# Designing a minibinder for a Bacillales GP-PDE domain

The starting design is a 94-residue minibinder that lays its third strand along an exposed strand of its target, a GP-PDE domain-containing protein from Bacillales. Its second helix covers the neighbouring side chains. All structures and outcomes here come from computational prediction, not from laboratory measurement.

Target sequence: MRWPLITAHTGCLNTPPNSIPSVLAGLKAGADLIEVDVRATKDGIVILLHDEHVFTTAYGSRRVRDLTFEELKSLAVNEEIILLEDVLPLIRESNRIINLDVKEDSAVGPMIETVEKYNMRDYAIISGCEKERAAYVKENHRLYQVVLNASARLFETCGADYDTFVRETCGHAISASCSGININYRFCREQLLDYAGRRCLPVLVWTVDETHVMEKYLDMGVHSITSNEVLTLMQLRENRRAGR

Starting design: SELFKELKKLAEELEKKLQEAVKENDEEKFIKAIEEYAEKHLKIAEEANKTGKLDPKVKFKEEFDGNTISYKIVVKKEDDDSVSVIIRTSGEFN

The binder's Val85, Ile87 and Thr89 form backbone hydrogen bonds along the target's Glu52–Thr57 stretch. Each trial applies substitutions to the running best, initially this design.

## The helices and the pairing strand

What happens with E35K, V85Y and S90K together? The binder's Glu35 rests on target Phe55 and hydrogen-bonds to Ser61, while Val85 pairs with target Thr57 and Ser90 bonds to target His50.

Prediction: The variant ranks far lower, with no reliable placement on the target. Larger side chains may disrupt the fit, but none can be blamed individually.

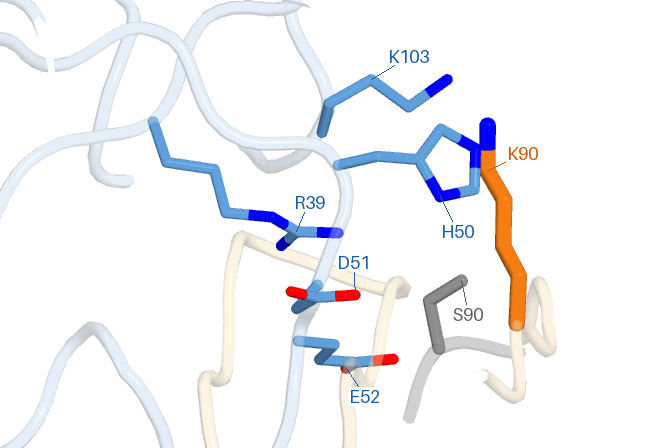
S90K overlaid on the earlier pose near target His50, Asp51 and Glu52, with the old side chain gray, the new one orange and target residues blue. The close-ups each come from a single predicted structure, whose polar contacts are dashed; a bond that most other predictions lack is treated as absent in the text.

How does S90K fare alongside V22I and G91V? Besides Ser90's bond to target His50, Val22's backbone bonds to target Arg153, and Gly91 grazes target Glu52.

Prediction: This combination is far inferior by the score, and its pose is uncertain. Lys90 is a suspect in both trials, though never tested alone.

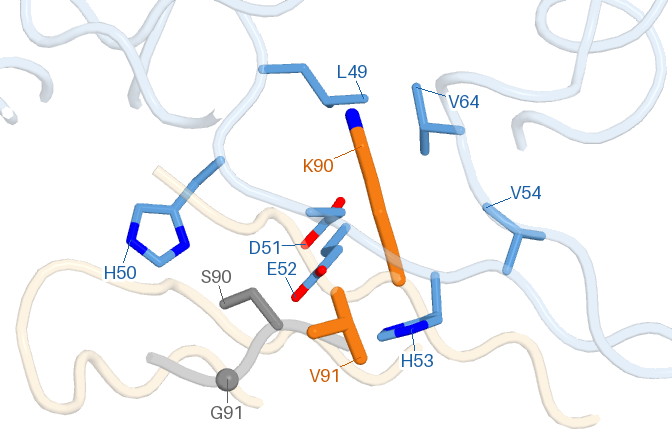
S90K and G91V overlaid on the earlier pose near target His50 and Glu52.

What does E35Q do alone? Glu35 lies against target Phe55 and bonds to Ser61.

Prediction: It is expected to be a weaker binder, and no dependable pose emerges. Glutamine keeps the size but loses the charge, so the carboxylate may be the better partner for the serine hydroxyl.

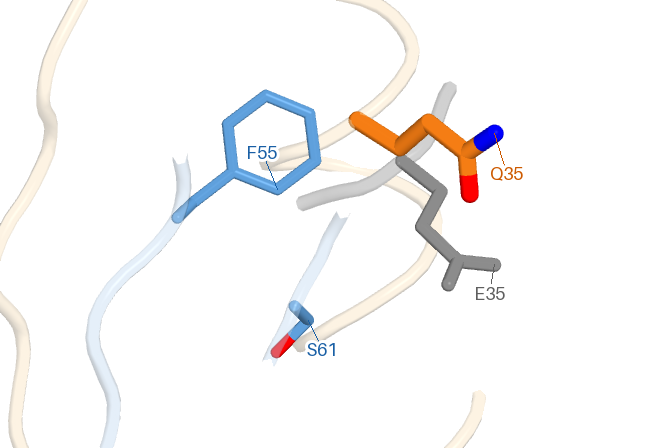
E35Q beside target Phe55 and Ser61.

What about L42Q, in helix 2? Leu42 only brushes target Thr57.

Prediction: The design ranks lower and cannot be placed confidently. So faint a contact explains little, though a polar side chain might loosen the binder's own packing.

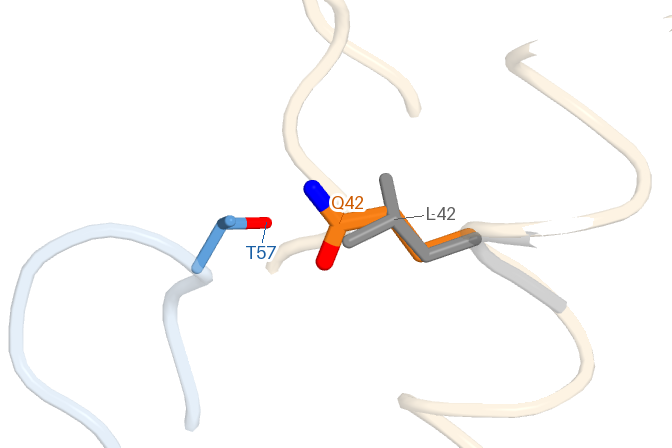
L42Q overlaid on the earlier pose near target Thr57.

Does N25E matter? Asn25 sits in a binder loop without a consistent target contact.

Prediction: The substitution is predicted to be severely damaging, leaving the pose unresolved. The contacts offer no explanation.

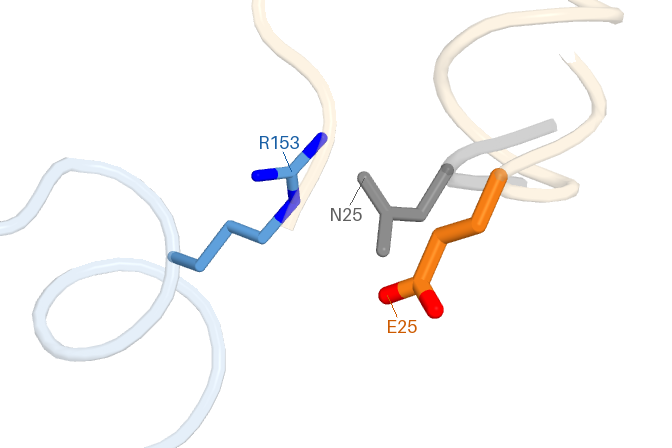
N25E with target Arg153.

## Strand 3 and its neighbours

What follows from R88I and E92D, both in strand 3? Arg88 lies against target Asp51 and Val54 and forms salt bridges with Asp51 and Glu79. Glu92's backbone bonds to target Arg153.

Prediction: The pair is inferior by the score, with no trustworthy pose. Short, branched isoleucine may give up the salt bridges without reaching far enough to compensate, although Asp92 could contribute.

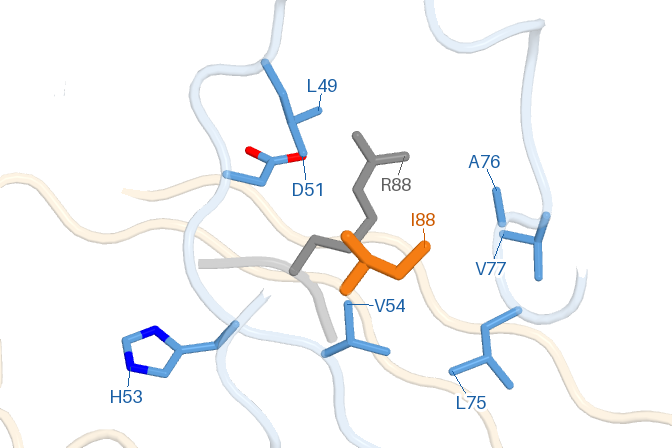
R88I among target Leu49, Asp51 and Val54.

How do E27K and I86M perform? Glu27 packs against and bonds to target His53 and forms a salt bridge with Arg63, despite the like-charged Glu52 nearby. Ile86 rests on target Thr56 and Val77.

Prediction: The variant ranks far lower and has no convincing placement. Lysine could repel target Arg63, while methionine gives up the branched shape that suits a strand.

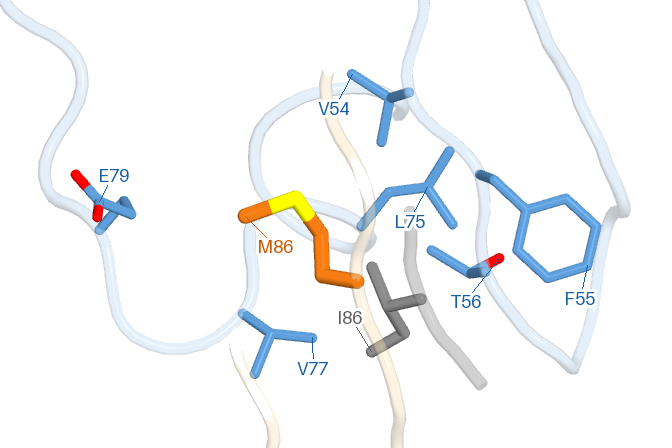
I86M near target Thr56, Leu75 and Val77.

What if I86M comes with E27Q and A38M? Glu27 and Ile86 have the contacts just described, and Ala38 sits against target Phe55.

Prediction: A much weaker binder is expected, again without a settled pose. Both trials remove Glu27's charge and replace Ile86, so those effects cannot be separated. Met38 may also crowd target Phe55.

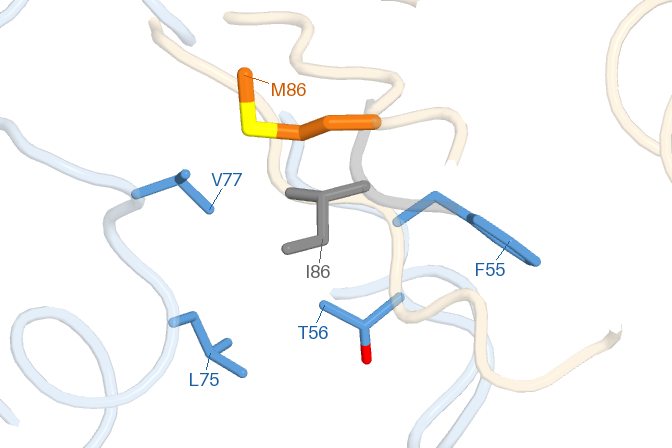
I86M overlaid on the earlier pose near target Thr56 and Val77.

What do R88M and T89H bring? Arg88 touches target Val54 and bridges to Asp51 and Glu79, while Thr89 pairs through its backbone with target Glu52 and His53.

Prediction: The pair is superior by the score and becomes the running best. Met88 loses the salt bridges but packs against target Leu49, Asp51 and Val54, suggesting that a long, flexible nonpolar chain suits this patch. His89 keeps the pairing, rests on target His53 and bonds to Ser61.

The binder's Ser70 and Ser90 gain bonds to target Asp51 and the Glu52 backbone, respectively, while its Glu27 and Phe30 leave His53. Either substitution, or both, could account for the gain.

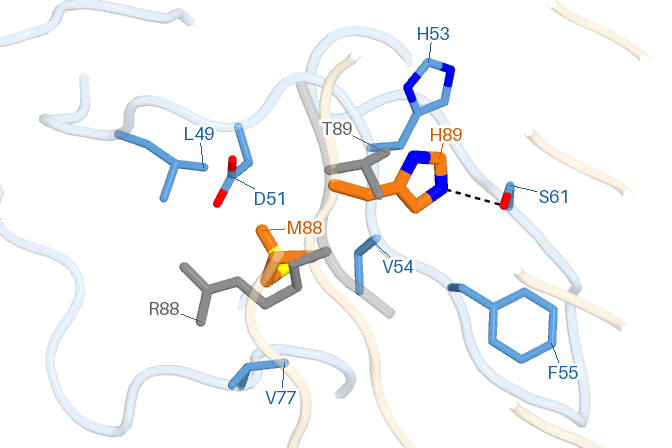
R88M and T89H with target Leu49, His53, Val54 and Ser61.

What is the effect of L14A, I87V and M88R? Leu14 has no lasting target contact, Ile87 pairs with and packs against target Phe55, and Met88 covers target Leu49, Asp51 and Val54.

Prediction: This design ranks lower. Ala14 stays clear of the target and Val87 keeps the Phe55 contacts. Arg88 recovers its salt bridges but leaves target Val54. Reduced nonpolar packing, at the interface or within the binder, may be the cost.

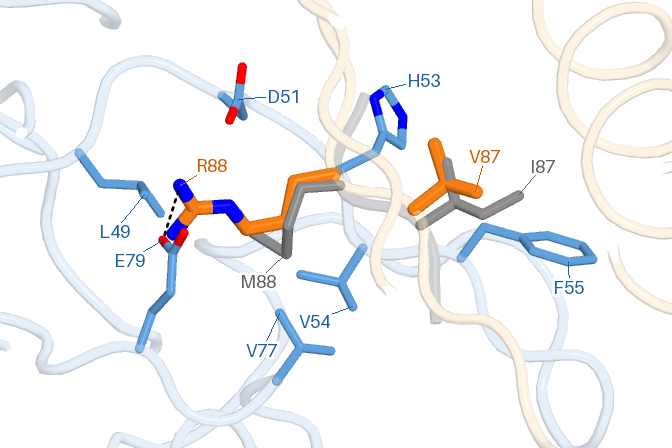
M88R and I87V near target Asp51, Phe55 and Glu79.

## Helix 1 and the Phe55 patch

Does E15K change anything? Glu15, in helix 1, makes no regular contact with the target.

Prediction: The charge reversal is predicted to be tolerated, ranking about level, and the running best stays. Lys15 also makes no steady contact, which probably explains the indifference.

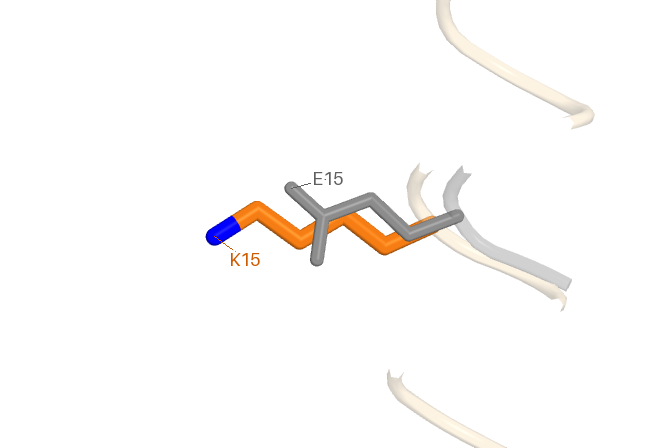
E15K, with no target residue close enough to draw.

How do I34V, A38L and V74Y fare? Ile34 and Ala38 both rest on target Phe55, and Val74, in strand 2, touches target Val77.

Prediction: The set is predicted to be highly damaging, and no reliable pose remains. Leu38, like Met38, may be too bulky beside Phe55, but the smaller Val34 or larger Tyr74 could equally be responsible.

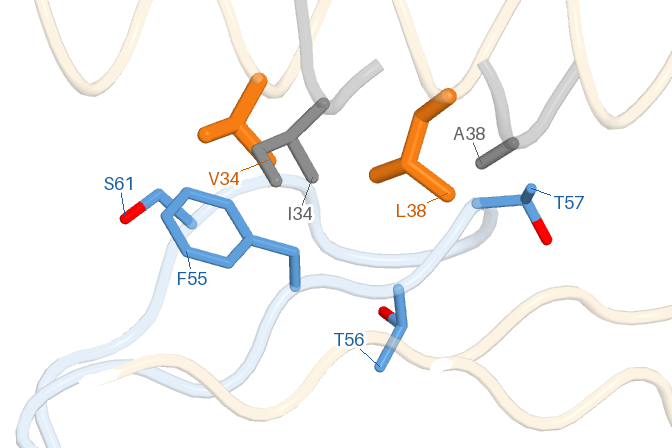
A38L and I34V around target Phe55.

What about A38G, E39M and E92D? Ala38 contacts target Phe55, Glu39 has no stable target partner, and Glu92 now only skims target Arg153.

Prediction: A stronger binder is expected, and all three substitutions carry forward. Gly38 lightly touches target Phe55 and Thr57, Met39 packs against Thr57, and Asp92 has no steady contact. The binder's Ile31 gains packing on target His53, and its Glu35 bonds to the Ser61 backbone. Glycine may let the helix settle while methionine adds nonpolar contact, though neither is tested alone.

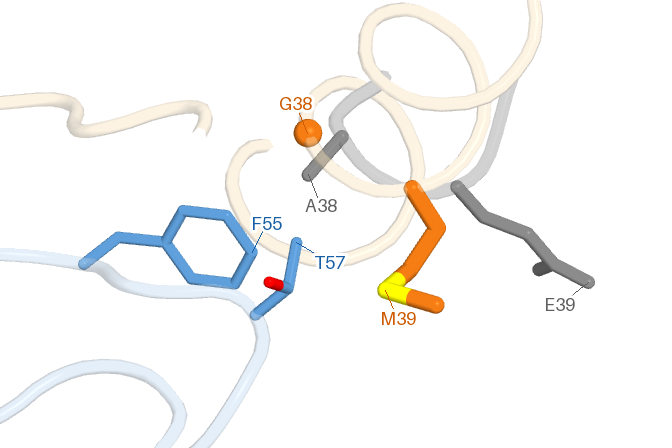
A38G and E39M beside target Phe55 and Thr57.

What does I87W do? Ile87 pairs with the backbone of target Phe55 and packs against that residue.

Prediction: The variant is far inferior by the score, with an uncertain pose. Tryptophan's large ring probably cannot fit without disturbing the strand pairing.

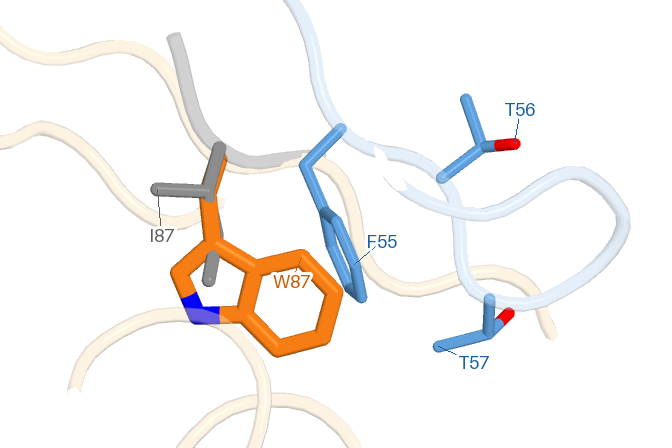
I87W near target Phe55, Thr56 and Thr57.

## Around Thr57, Ser61 and Arg153

How does S84Q perform? Ser84, in strand 3, has no consistent target contact.

Prediction: It is predicted to be advantageous and joins the running best. Gln84 reaches target Ala58, and the binder's Val85 regains backbone bonds to Thr57, suggesting that the longer side chain steadies this end of the pairing. Glu35 shifts its bond from the backbone of target Ser61 to the side chain. His89 loses its Ser61 bond, and Glu27 its salt bridge to target Arg63.

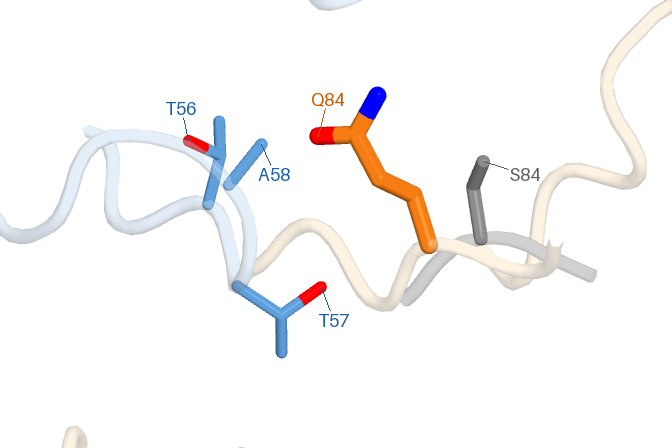
S84Q beside target Thr57 and Ala58.

What does E35K do by itself? Glu35 packs against target Phe55 and bonds to Ser61.

Prediction: The design ranks lower. Lys35 keeps the packing but loses the hydrogen bond. Together with the glutamine result, this points to a preference for a carboxylate here.

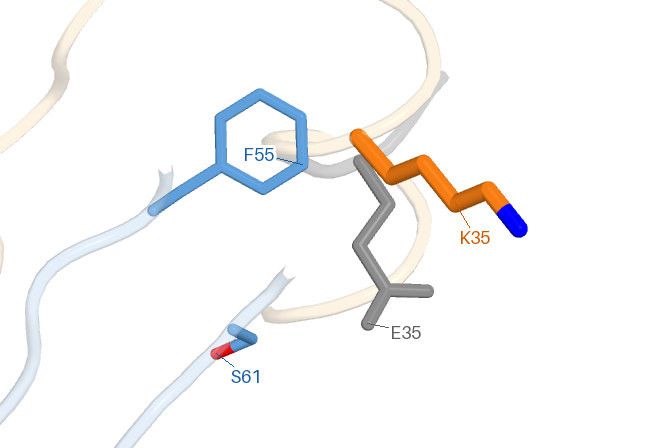
E35K with target Phe55 and Ser61.

What follows from V83S and H89T? Val83 grazes target Thr57, while His89 pairs with target Glu52 and His53 and packs against the latter.

Prediction: A weaker binder is expected. Ser83 still grazes Thr57, and Thr89 keeps the pairing but loses the His53 packing. The binder's Ser90 gains a bond to target His50, but Ser70, Lys76 and Ile86 lose contacts with target Asp51, Val77 and Leu75, respectively. This supports a role for histidine's ring, though Ser83 may share the blame.

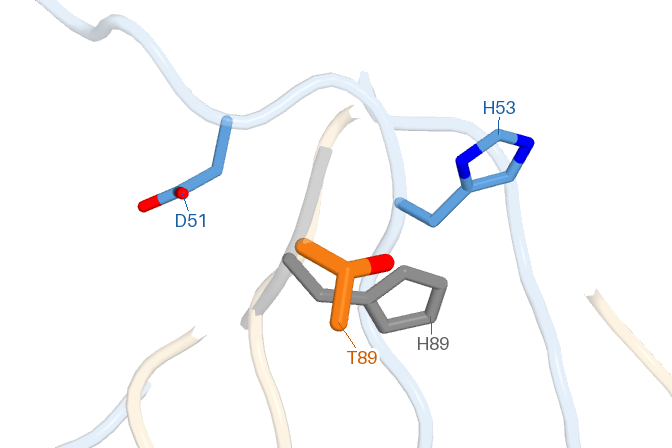
H89T near target Asp51 and His53.

Does N94S make a difference? Asn94, the binder's C-terminal residue, lies against target Arg153.

Prediction: It ranks about the same and is not kept. Ser94 scarcely reaches Arg153, so that contact appears to contribute little.

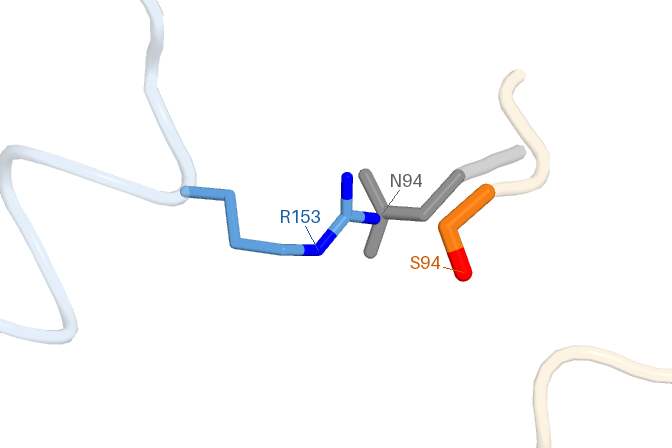
N94S beside target Arg153.

## What the target wants

The best design overall carries A38G, E39M, S84Q, R88M, T89H and E92D. It ranks far higher than the start and has a confidently predicted interface.

Final design: SELFKELKKLAEELEKKLQEAVKENDEEKFIKAIEEYGMKHLKIAEEANKTGKLDPKVKFKEEFDGNTISYKIVVKKEDDDSVQVIIMHSGDFN

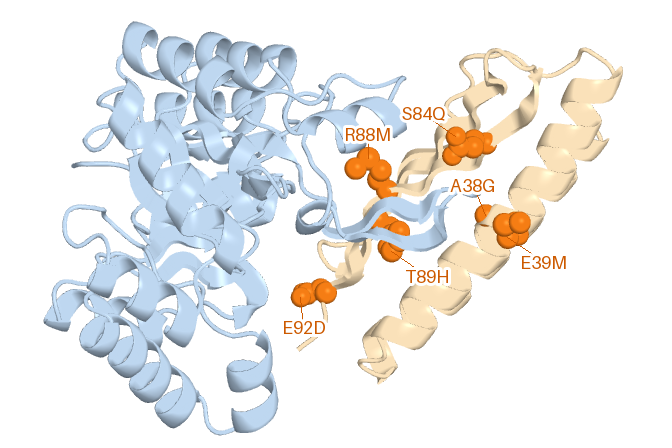
The final complex, with the target pale blue, the binder pale orange and side chains that differ from the start as orange spheres.

The predictions favor a binder strand paired with target Glu52–Thr57 through positions 85, 87 and 89. Along it, they favor glutamine at 84 to reach target Ala58 and isoleucine at 87 against Phe55. With less certainty, they favor methionine at 88 over target Leu49 and Val54, and histidine at 89 against His53.

On helix 2, they favor glutamate at 35 for target Ser61 and leucine at 42 beside Thr57. Gly38 and Met39 are supported only as part of a combination. Positions 15 and 94 tolerate the substitutions tried.

The substitutions to avoid most clearly are Trp87, Glu25, Gln42, and glutamine or lysine at 35, each predicted to be damaging on its own. Bulk at 38, Met86, Lys90 and replacements for Glu27 also warrant caution, although they appear only in combinations.